The target, a DUF6894 domain-containing protein from Bradyrhizobium: MPRYFFHVIHKRRELDREGYELPDEHAAWKEATVTAGQILQGLHGKLTPDREWRMEVVDESRNTLYVLRINAEKRT
The starting binder, a 90-residue minibinder: SVEYEKKLRAVKEFKELLKRLDEIYEAIKNGEYVSEKDVKELLKKTEEVQKNIDTGEEGLIMLIVENRRKEYKVLQAVEKQKKKRKKKKQ

Predicted structure:
Amino acid sequence: MPRYFFHVIHKRRELDREGYELPDEHAAWKEATVTAGQILQGLHGKLTPDREWRMEVVDESRNTLYVLRINAEKRT
Amino acid sequence: SVEYEKKLRAVKEFKELLKRLDEIYEAIKNGEYVSEKDVKELLKKTEEVQKNIDTGEEGLIMLIVENRRKEYKVLQAVEKQKKKRKKKKQ
């Protein structure tokens, strides 16, 4: 099975060094959405306004397959 | 502080649960039967402890990614175990 890596970038780049085998790119995208949701829950409201939160799903050839971006904005 | 100590205990407990997931995966891979009920109970406990992990802290985000990986592996192994048991009964 192909191997996928789930890197997270918010205040710094957090690399997924191990990765894991998933059946295909669709399965990797499903995992990315679940993983991102769980990470956001753990921020406990500390998502920095005006700073992008990003997850990059990368394959073994270092191709970036998906980028999930979450942005917060304080409206004045 | 009490809040900081709670965070440290949550990380320690979470790492122990991740190790338990690895042990279950290896047990199934080695031909041991592990009940789906026991796996689901462990996953529920892991989810409860994970809520106390501060993913804004440096280096803790990857524990969540690691947990997702281990849970997926265990659930796939449980599913294969179930299919093998159904084929034997047929």

Let's look at the site first. On the target, the binder meets a helix running from E31 to L43, a strand carrying F6 and V8, and loops that hold R12, D16, E18, Y20, H44 and K46. So there are acidic patches, basic patches, and some greasy surface between them.

On the binder, helix 3 does much of the work. R68 forms a salt bridge with the target's E31, R69 forms one with E18, Y72 rests against Y20 and L22, and I61, M62 and I64 cover the nonpolar part. The loop before it brings D54 to K46, T55 to the end of the target's helix, and E58 to R12. From helix 2, Q50 hydrogen-bonds to Q38.

The structures are modelled, and every verdict on binding is read from a computed score for the interface, not from an experiment.

Each candidate changes the best design so far, which I'll call the baseline.

## Candidate 1: positions 64, 72 and 73

The substitutions are I to F at position 64, Y to I at position 72 and K to P at position 73. With them, the binder is predicted to hold on to the target more loosely than the baseline does, so the baseline stays. F64 keeps I39 and adds the target's Q38. I72 keeps Y20 but trades L22 for E31. Position 73 has no steady contact either way, though proline tends to disrupt helices, which may contribute. The three changes can't be separated.

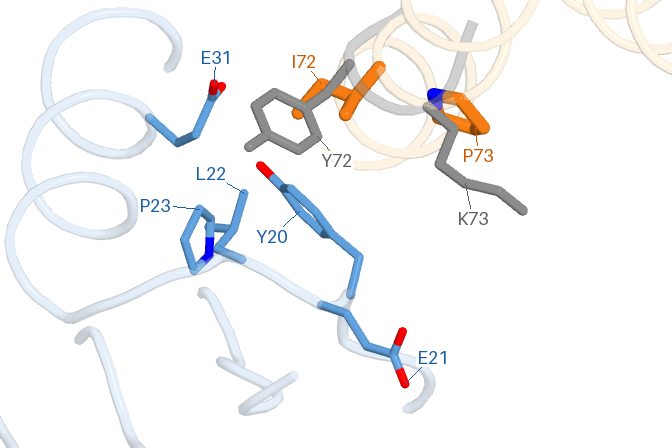
Y72I and K73P near the target's Y20, L22 and E31, with the old side chains in gray, the new ones in orange and the target's residues in blue. These views use one predicted model apiece and draw its polar contacts as dashes; the discussion ignores those that don't recur across predictions.

## Candidate 2: position 53

Here is a single substitution, I to D at position 53. Seemingly, this variant's predicted affinity for the target is about the same as the baseline's, and the baseline is kept. Both side chains only graze the target's G42 and H44. Elsewhere, Q50 loses its hydrogen bond to Q38 and D54 its salt bridge with K46, while E58 gains a hydrogen bond to H10. Perhaps these shifts offset one another.

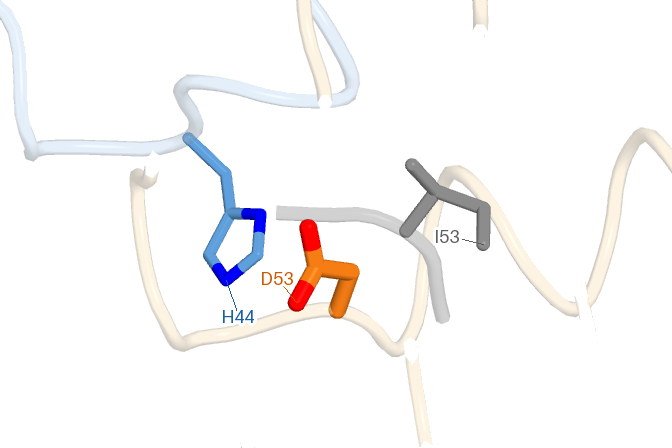
I53D beside the target's H44.

## Candidate 3: positions 65, 68 and 73

Three substitutions in helix 3: V to Y at position 65, R to T at position 68 and K to I at position 73. In this variant, the interaction with the target is predicted to be greatly weakened, and the baseline stands. Before the change, V65 sits against the target's D16, and R68 pairs with E31 while covering V34 and T35. The model can't place the new complex with confidence, so its contacts can't be read. Threonine has no charge to offer E31, which is a plausible part of the loss, but the set doesn't isolate it.

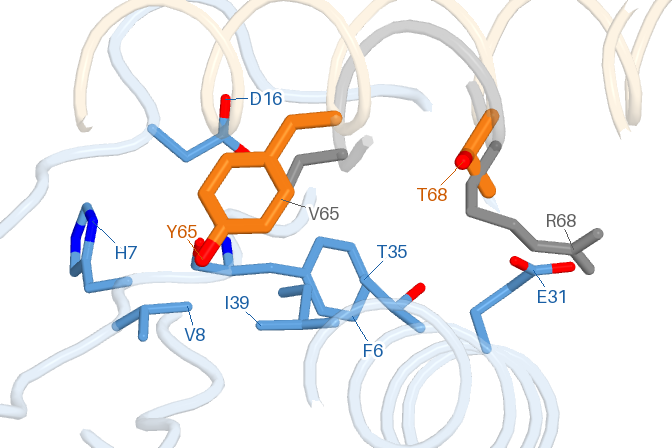
V65Y and R68T, laid onto the earlier design's pose, near the target's D16, E31 and T35.

## Candidate 4: position 72

Now position 72 alone, Y to M. For this variant, the interface with the target is predicted to bind worse, and the baseline keeps its tyrosine. Y72 lies against the target's Y20 and L22, whereas M72 only brushes Y20 and E31. The likely reason is that weakened contact with Y20. V65 also loses D16, while D54 gains packing against K46.

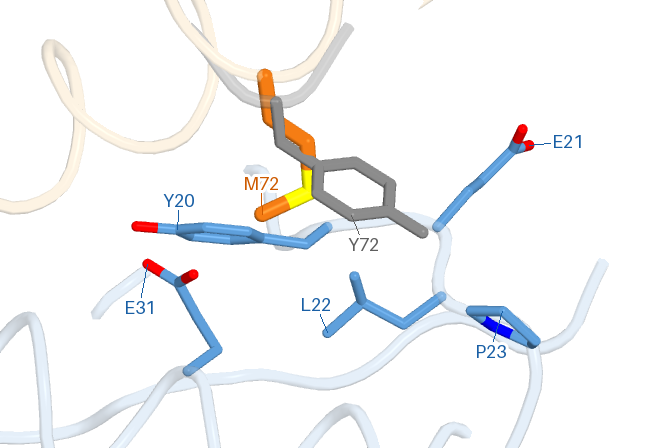
Y72M near the target's Y20, L22 and E31.

## Candidate 5: position 61

The substitution is I to T at position 61, at the start of helix 3. After it, the binder is predicted to hold on to the target more tightly than the baseline does, so T61 is carried forward. I61 touches the target's V8, E14 and I39; T61 keeps V8 and I39 but gives up E14, and M62 lets go of L15. Contacts are lost and none gained, so they don't explain the improvement.

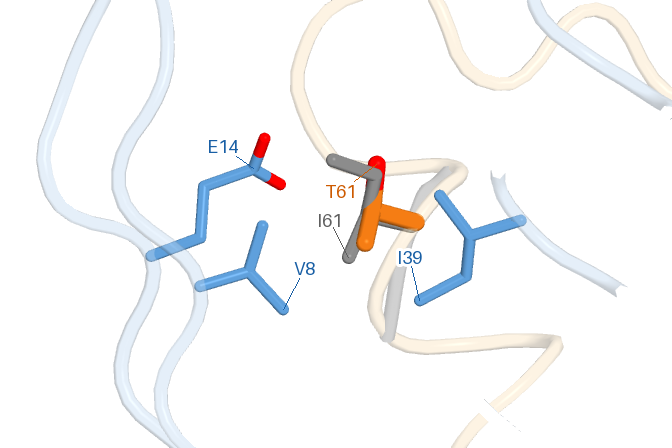
I61T facing the target's V8, E14 and I39.

## Candidate 6: position 68

Here we have R to E at position 68. Seemingly, this variant's predicted affinity for the target is far lower than the baseline's, and R68 stays. The arginine's salt bridge with the target's E31 becomes two negative charges side by side. E68 does reach Q38 with a hydrogen bond, and R69 gains contact with G19, but neither makes up for it. Charge repulsion is the probable cause.

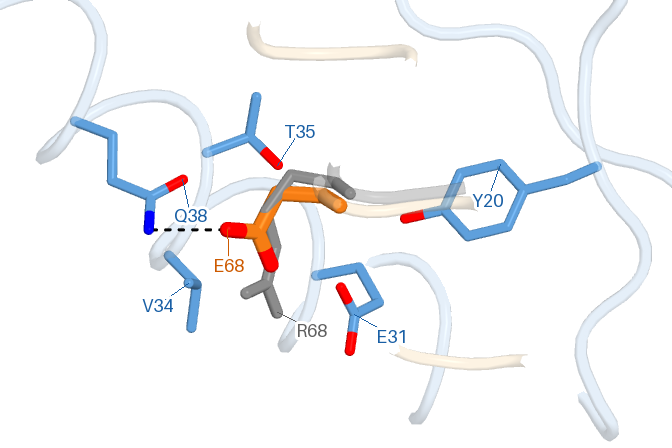
R68E near the target's E31, V34, T35 and Q38.

## Candidate 7: positions 50 and 56

Two substitutions, Q to R at position 50 and G to S at position 56. In this variant, the interaction with the target is predicted to be strengthened, and both changes join the baseline. Q50 hydrogen-bonds to the target's Q38; R50 keeps that bond and also lies against the residue. G56 barely meets R12, G42 and L43, while S56 packs against K46 and hydrogen-bonds to it. Added polar contact on both sides may be the reason, but the pair can't be divided.

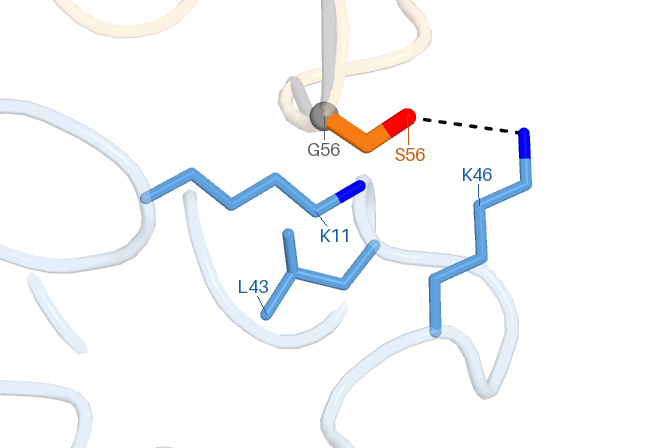
G56S near the target's K46 and L43.

## Candidate 8: positions 54, 56 and 58

Three loop substitutions: D to R at position 54, S to N at position 56 and E to N at position 58. For this variant, the interface with the target is predicted to bind worse, so none is kept. R54 gives up the salt bridge with the target's K46 and leans on H44 instead. N56 still touches K46 but without the hydrogen bond. N58 stays on R12 and gains a hydrogen bond there. Losing negative charge beside basic residues may hurt, though no single change can be blamed.

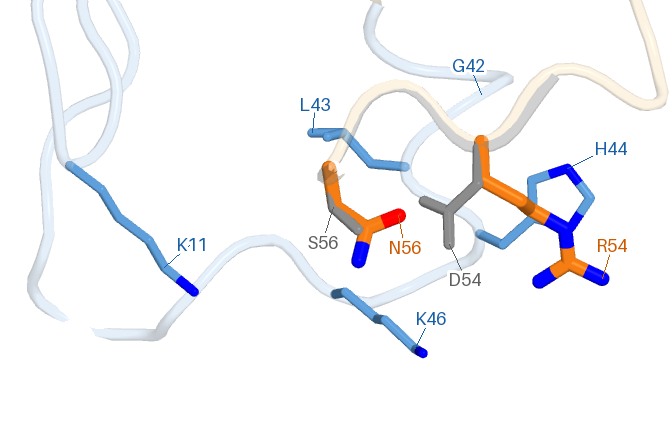
S56N and D54R near the target's H44 and K46.

## Candidate 9: position 68

Back to position 68, this time R to Q. After this substitution, the binder is predicted to hold on to the target more loosely than the baseline does, and R68 remains. Q68 makes a hydrogen bond to the target's Q38 but loses the salt bridge with E31 and the packing on V34 and T35. A neutral side chain can't replace that charge pairing, which probably matters here.

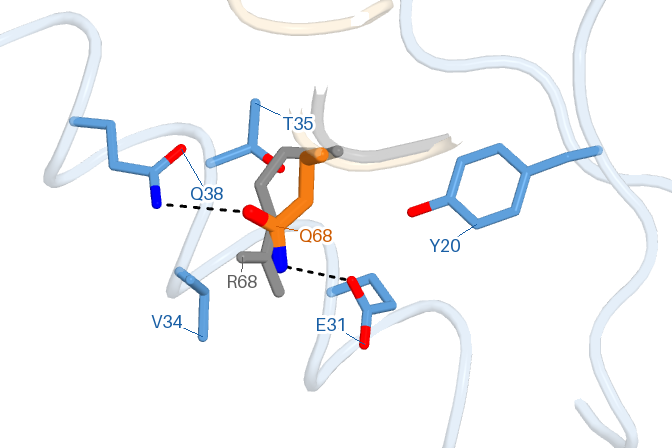
R68Q near the target's E31, V34, T35 and Q38.

## Candidate 10: positions 7 and 54

The substitutions are K to R at position 7 and D to S at position 54. Seemingly, this variant's predicted affinity for the target is about the same as the baseline's, which stays put. K7 sits uncomfortably near the target's K46, and R7 has no steady contact. S54 loses the salt bridge with K46 and only skims G42 and H44. Relief from one like-charge clash may balance the lost attraction.

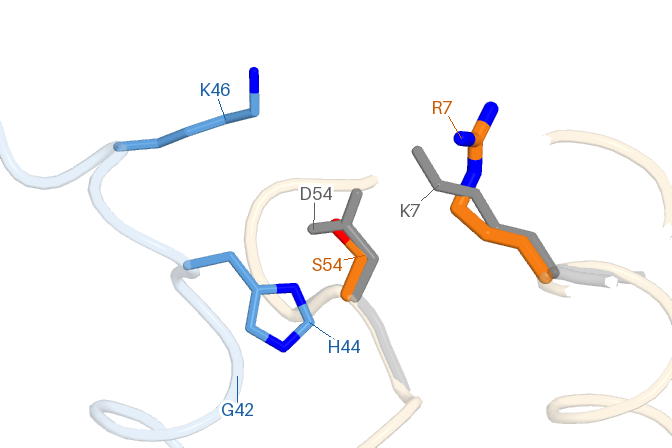
D54S and K7R near the target's G42, H44 and K46.

## Candidate 11: positions 58 and 68

Now E to D at position 58 and R to K at position 68. In this variant, the interaction with the target is predicted to be preserved, with no real gain, so the baseline is unchanged. D58 stays on the target's R12 and forms a salt bridge with it. K68 holds its salt bridge with E31 but covers only V34, not T35. Both swaps keep the charge, which fits the even result.

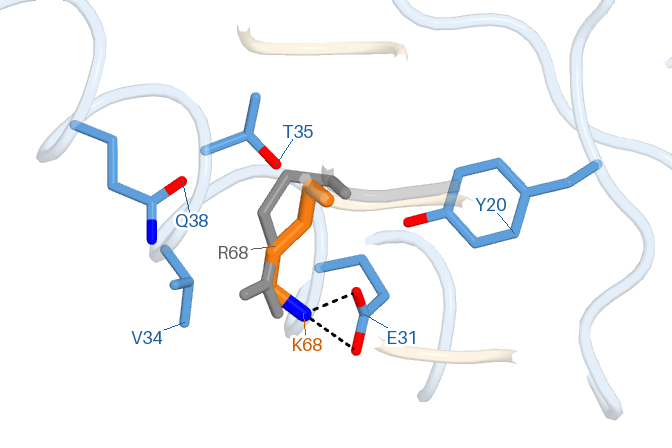
R68K near the target's E31, V34 and T35.

## Candidate 12: positions 71, 72 and 80

Three helix 3 substitutions: E to I at position 71, Y to V at position 72 and K to E at position 80. For this variant, the interface with the target is predicted to bind better, and all three are carried forward. V72 keeps the target's Y20 but drops L22. Positions 71 and 80 have no steady contact before or after. Nearby, Q76 gains a hydrogen bond to the backbone of E21, and R50 gains one to Q41. Those polar contacts may help, but the credit belongs to the set.

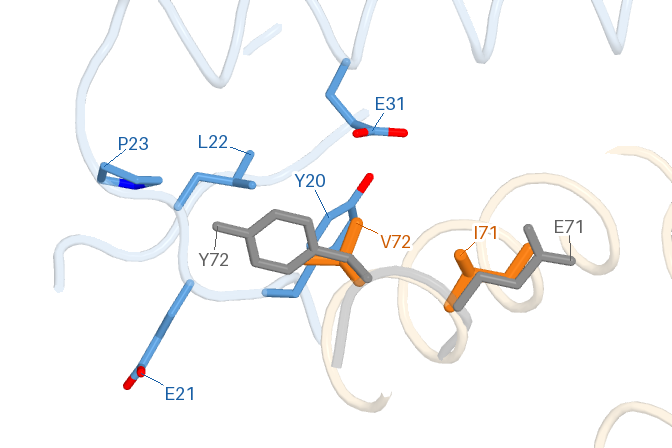
Y72V and E71I near the target's Y20, E21 and L22.

## Candidate 13: position 2

A small trim in helix 1, V to A at position 2. After it, the binder is predicted to hold on to the target about as tightly as the baseline does, and the baseline stays. Neither side chain has a steady contact with the target. R69 picks up a salt bridge with D16, without a visible benefit. Distance from the interface probably explains the neutrality.

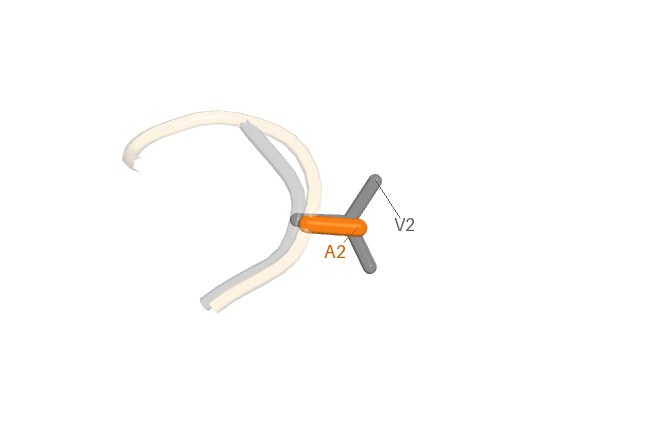
V2A, with no target residue close enough to be drawn.

## Candidate 14: positions 8 and 86

Two substitutions, L to A at position 8 and K to A at position 86. Seemingly, this variant's predicted affinity for the target is about the same as the baseline's, so neither is adopted. Both positions lack steady target contacts before and after, and no other contact shifts. The shorter side chains take nothing from the interface.

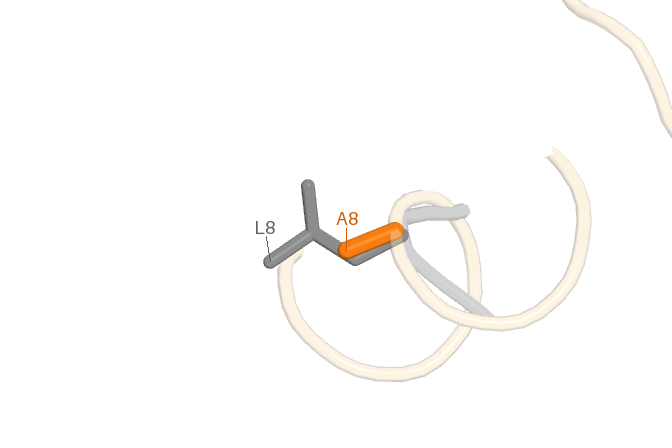
L8A, with no target residue close enough to be drawn.

## Candidate 15: positions 59 and 68

Here are G to M at position 59 and R to K at position 68. In this variant, the interaction with the target is predicted to be weakened, and the baseline holds. K68 keeps the salt bridge with the target's E31 and the contact with T35, but loses V34. M59 finds no steady contact, and T55 loses its hold on I39. A bulky side chain replacing glycine may disturb the loop, though the pair leaves that unproven.

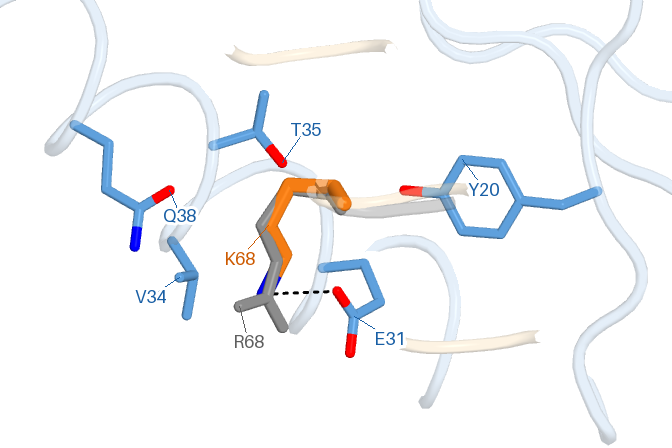
R68K near the target's E31, V34 and T35.

## Candidate 16: positions 50, 54 and 76

Three substitutions: R to H at position 50, D to N at position 54 and Q to M at position 76. For this variant, the interface with the target is predicted to bind worse, so the baseline is retained. H50 keeps both the packing on Q38 and the hydrogen bond to Q41. N54 loses the salt bridge with K46. M76 swaps its hydrogen bond to the backbone of E21 for packing on M1 and L22. The lost polar pairings may outweigh the new greasy contact.

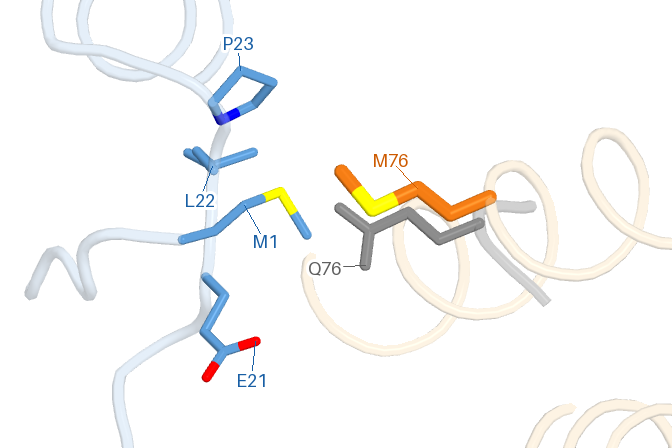
Q76M near the target's M1, E21 and L22.

## Candidate 17: positions 7, 54 and 57

The substitutions are K to P at position 7, D to N at position 54 and E to D at position 57. With them, the binder is predicted to hold on to the target more loosely than the baseline does, and none is kept. P7 leaves the neighborhood of the target's K46, and N54 loses its salt bridge there. Position 57 has no steady contact in either version. Proline within helix 1 may also cost stability, but the causes stay tangled.

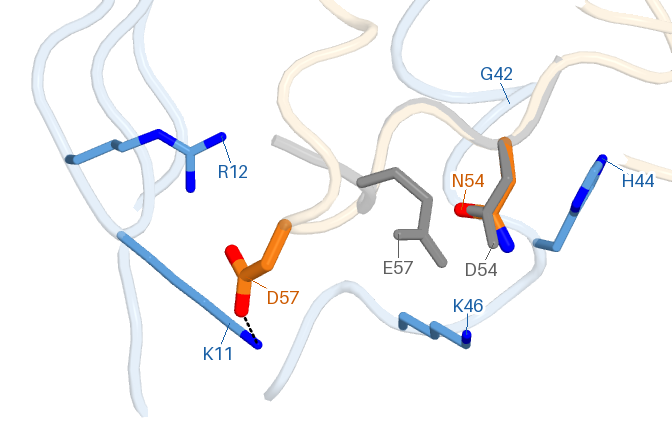
D54N and E57D near the target's R12, H44 and K46.

## Candidate 18: positions 6 and 70

Two substitutions, K to R at position 6 and K to Y at position 70. Seemingly, this variant's predicted affinity for the target is about the same as the baseline's, which remains in place. Neither position has a steady contact with the target before or after, so even the large change from lysine to tyrosine has little to act on.

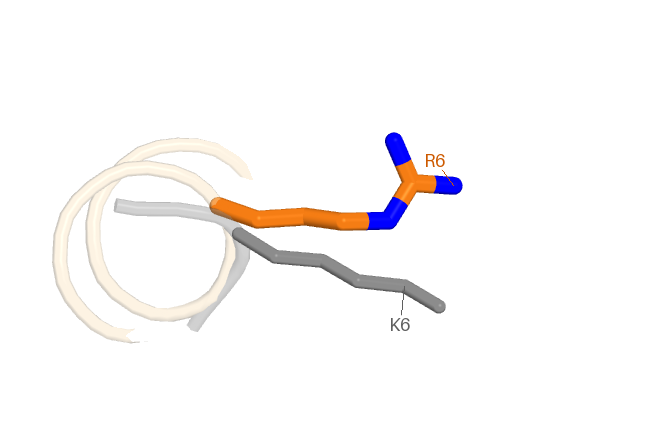
K6R, with no target residue close enough to be drawn.

## Candidate 19: positions 16, 46 and 73

Finally, E to A at position 16, T to S at position 46 and K to S at position 73. In this variant, the interaction with the target is predicted to be preserved, and the baseline is not replaced. None of the three positions has a steady target contact. K51 gains a hydrogen bond from its backbone to H44, with no clear effect.

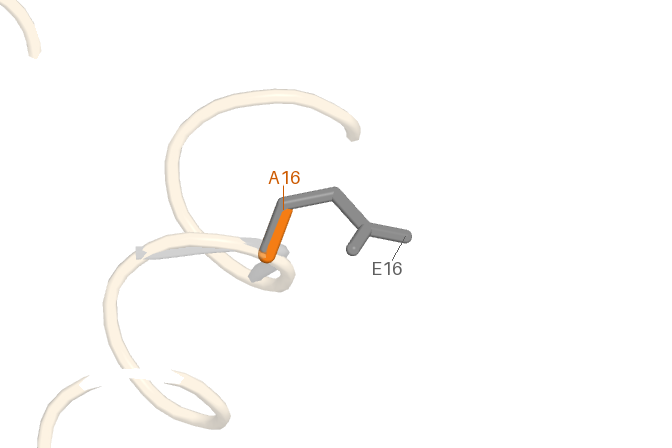
E16A, with no target residue close enough to be drawn.

## The best design

The best design is candidate 12, which combines I61T, Q50R, G56S, E71I, Y72V and K80E. Its predicted binding is far better than the starting design's, and its modelled interface is confident.

The best binder: SVEYEKKLRAVKEFKELLKRLDEIYEAIKNGEYVSEKDVKELLKKTEEVRKNIDTSEEGLTMLIVENRRKIVKVLQAVEEQKKKRKKKKQ

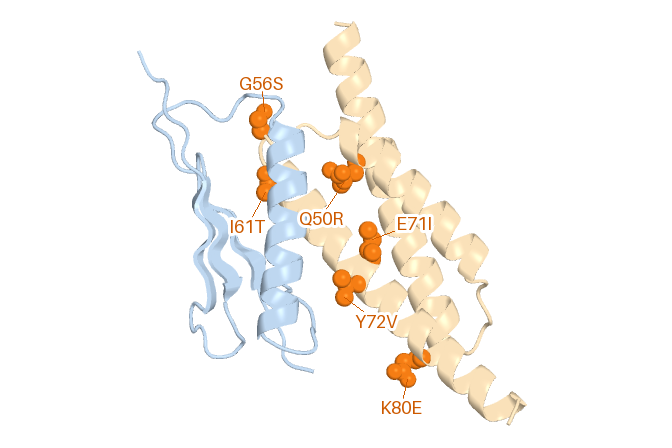
The whole final complex, target in pale blue and binder in pale orange, with the side chains that differ from the start shown as orange spheres.

## What this target wants from a binder

The clearest lesson is at position 68. Facing the target's E31, the predictions favor a positive charge: glutamine is worse, glutamate far worse, and lysine holds level in one pairing but not in another. R69, paired with E18, follows the same logic but is never tested.

At position 72, they favor a side chain that stays firmly on Y20. Valine does so in a winning set; methionine alone does not. At position 61, over V8 and I39, threonine beats isoleucine, for reasons the contacts don't show.

Around Q38, Q41 and K46, polar side chains suit the surface, with R50 and S56 improving the design together. An acidic residue at position 58 suits R12. D54 is less certain: its losses come in mixed sets, and one set with serine breaks even.

What to avoid, then, is negative charge near E31, and, more tentatively, bulk at position 59 and proline inside the helices. Changes far from the interface mostly leave the prediction where it was.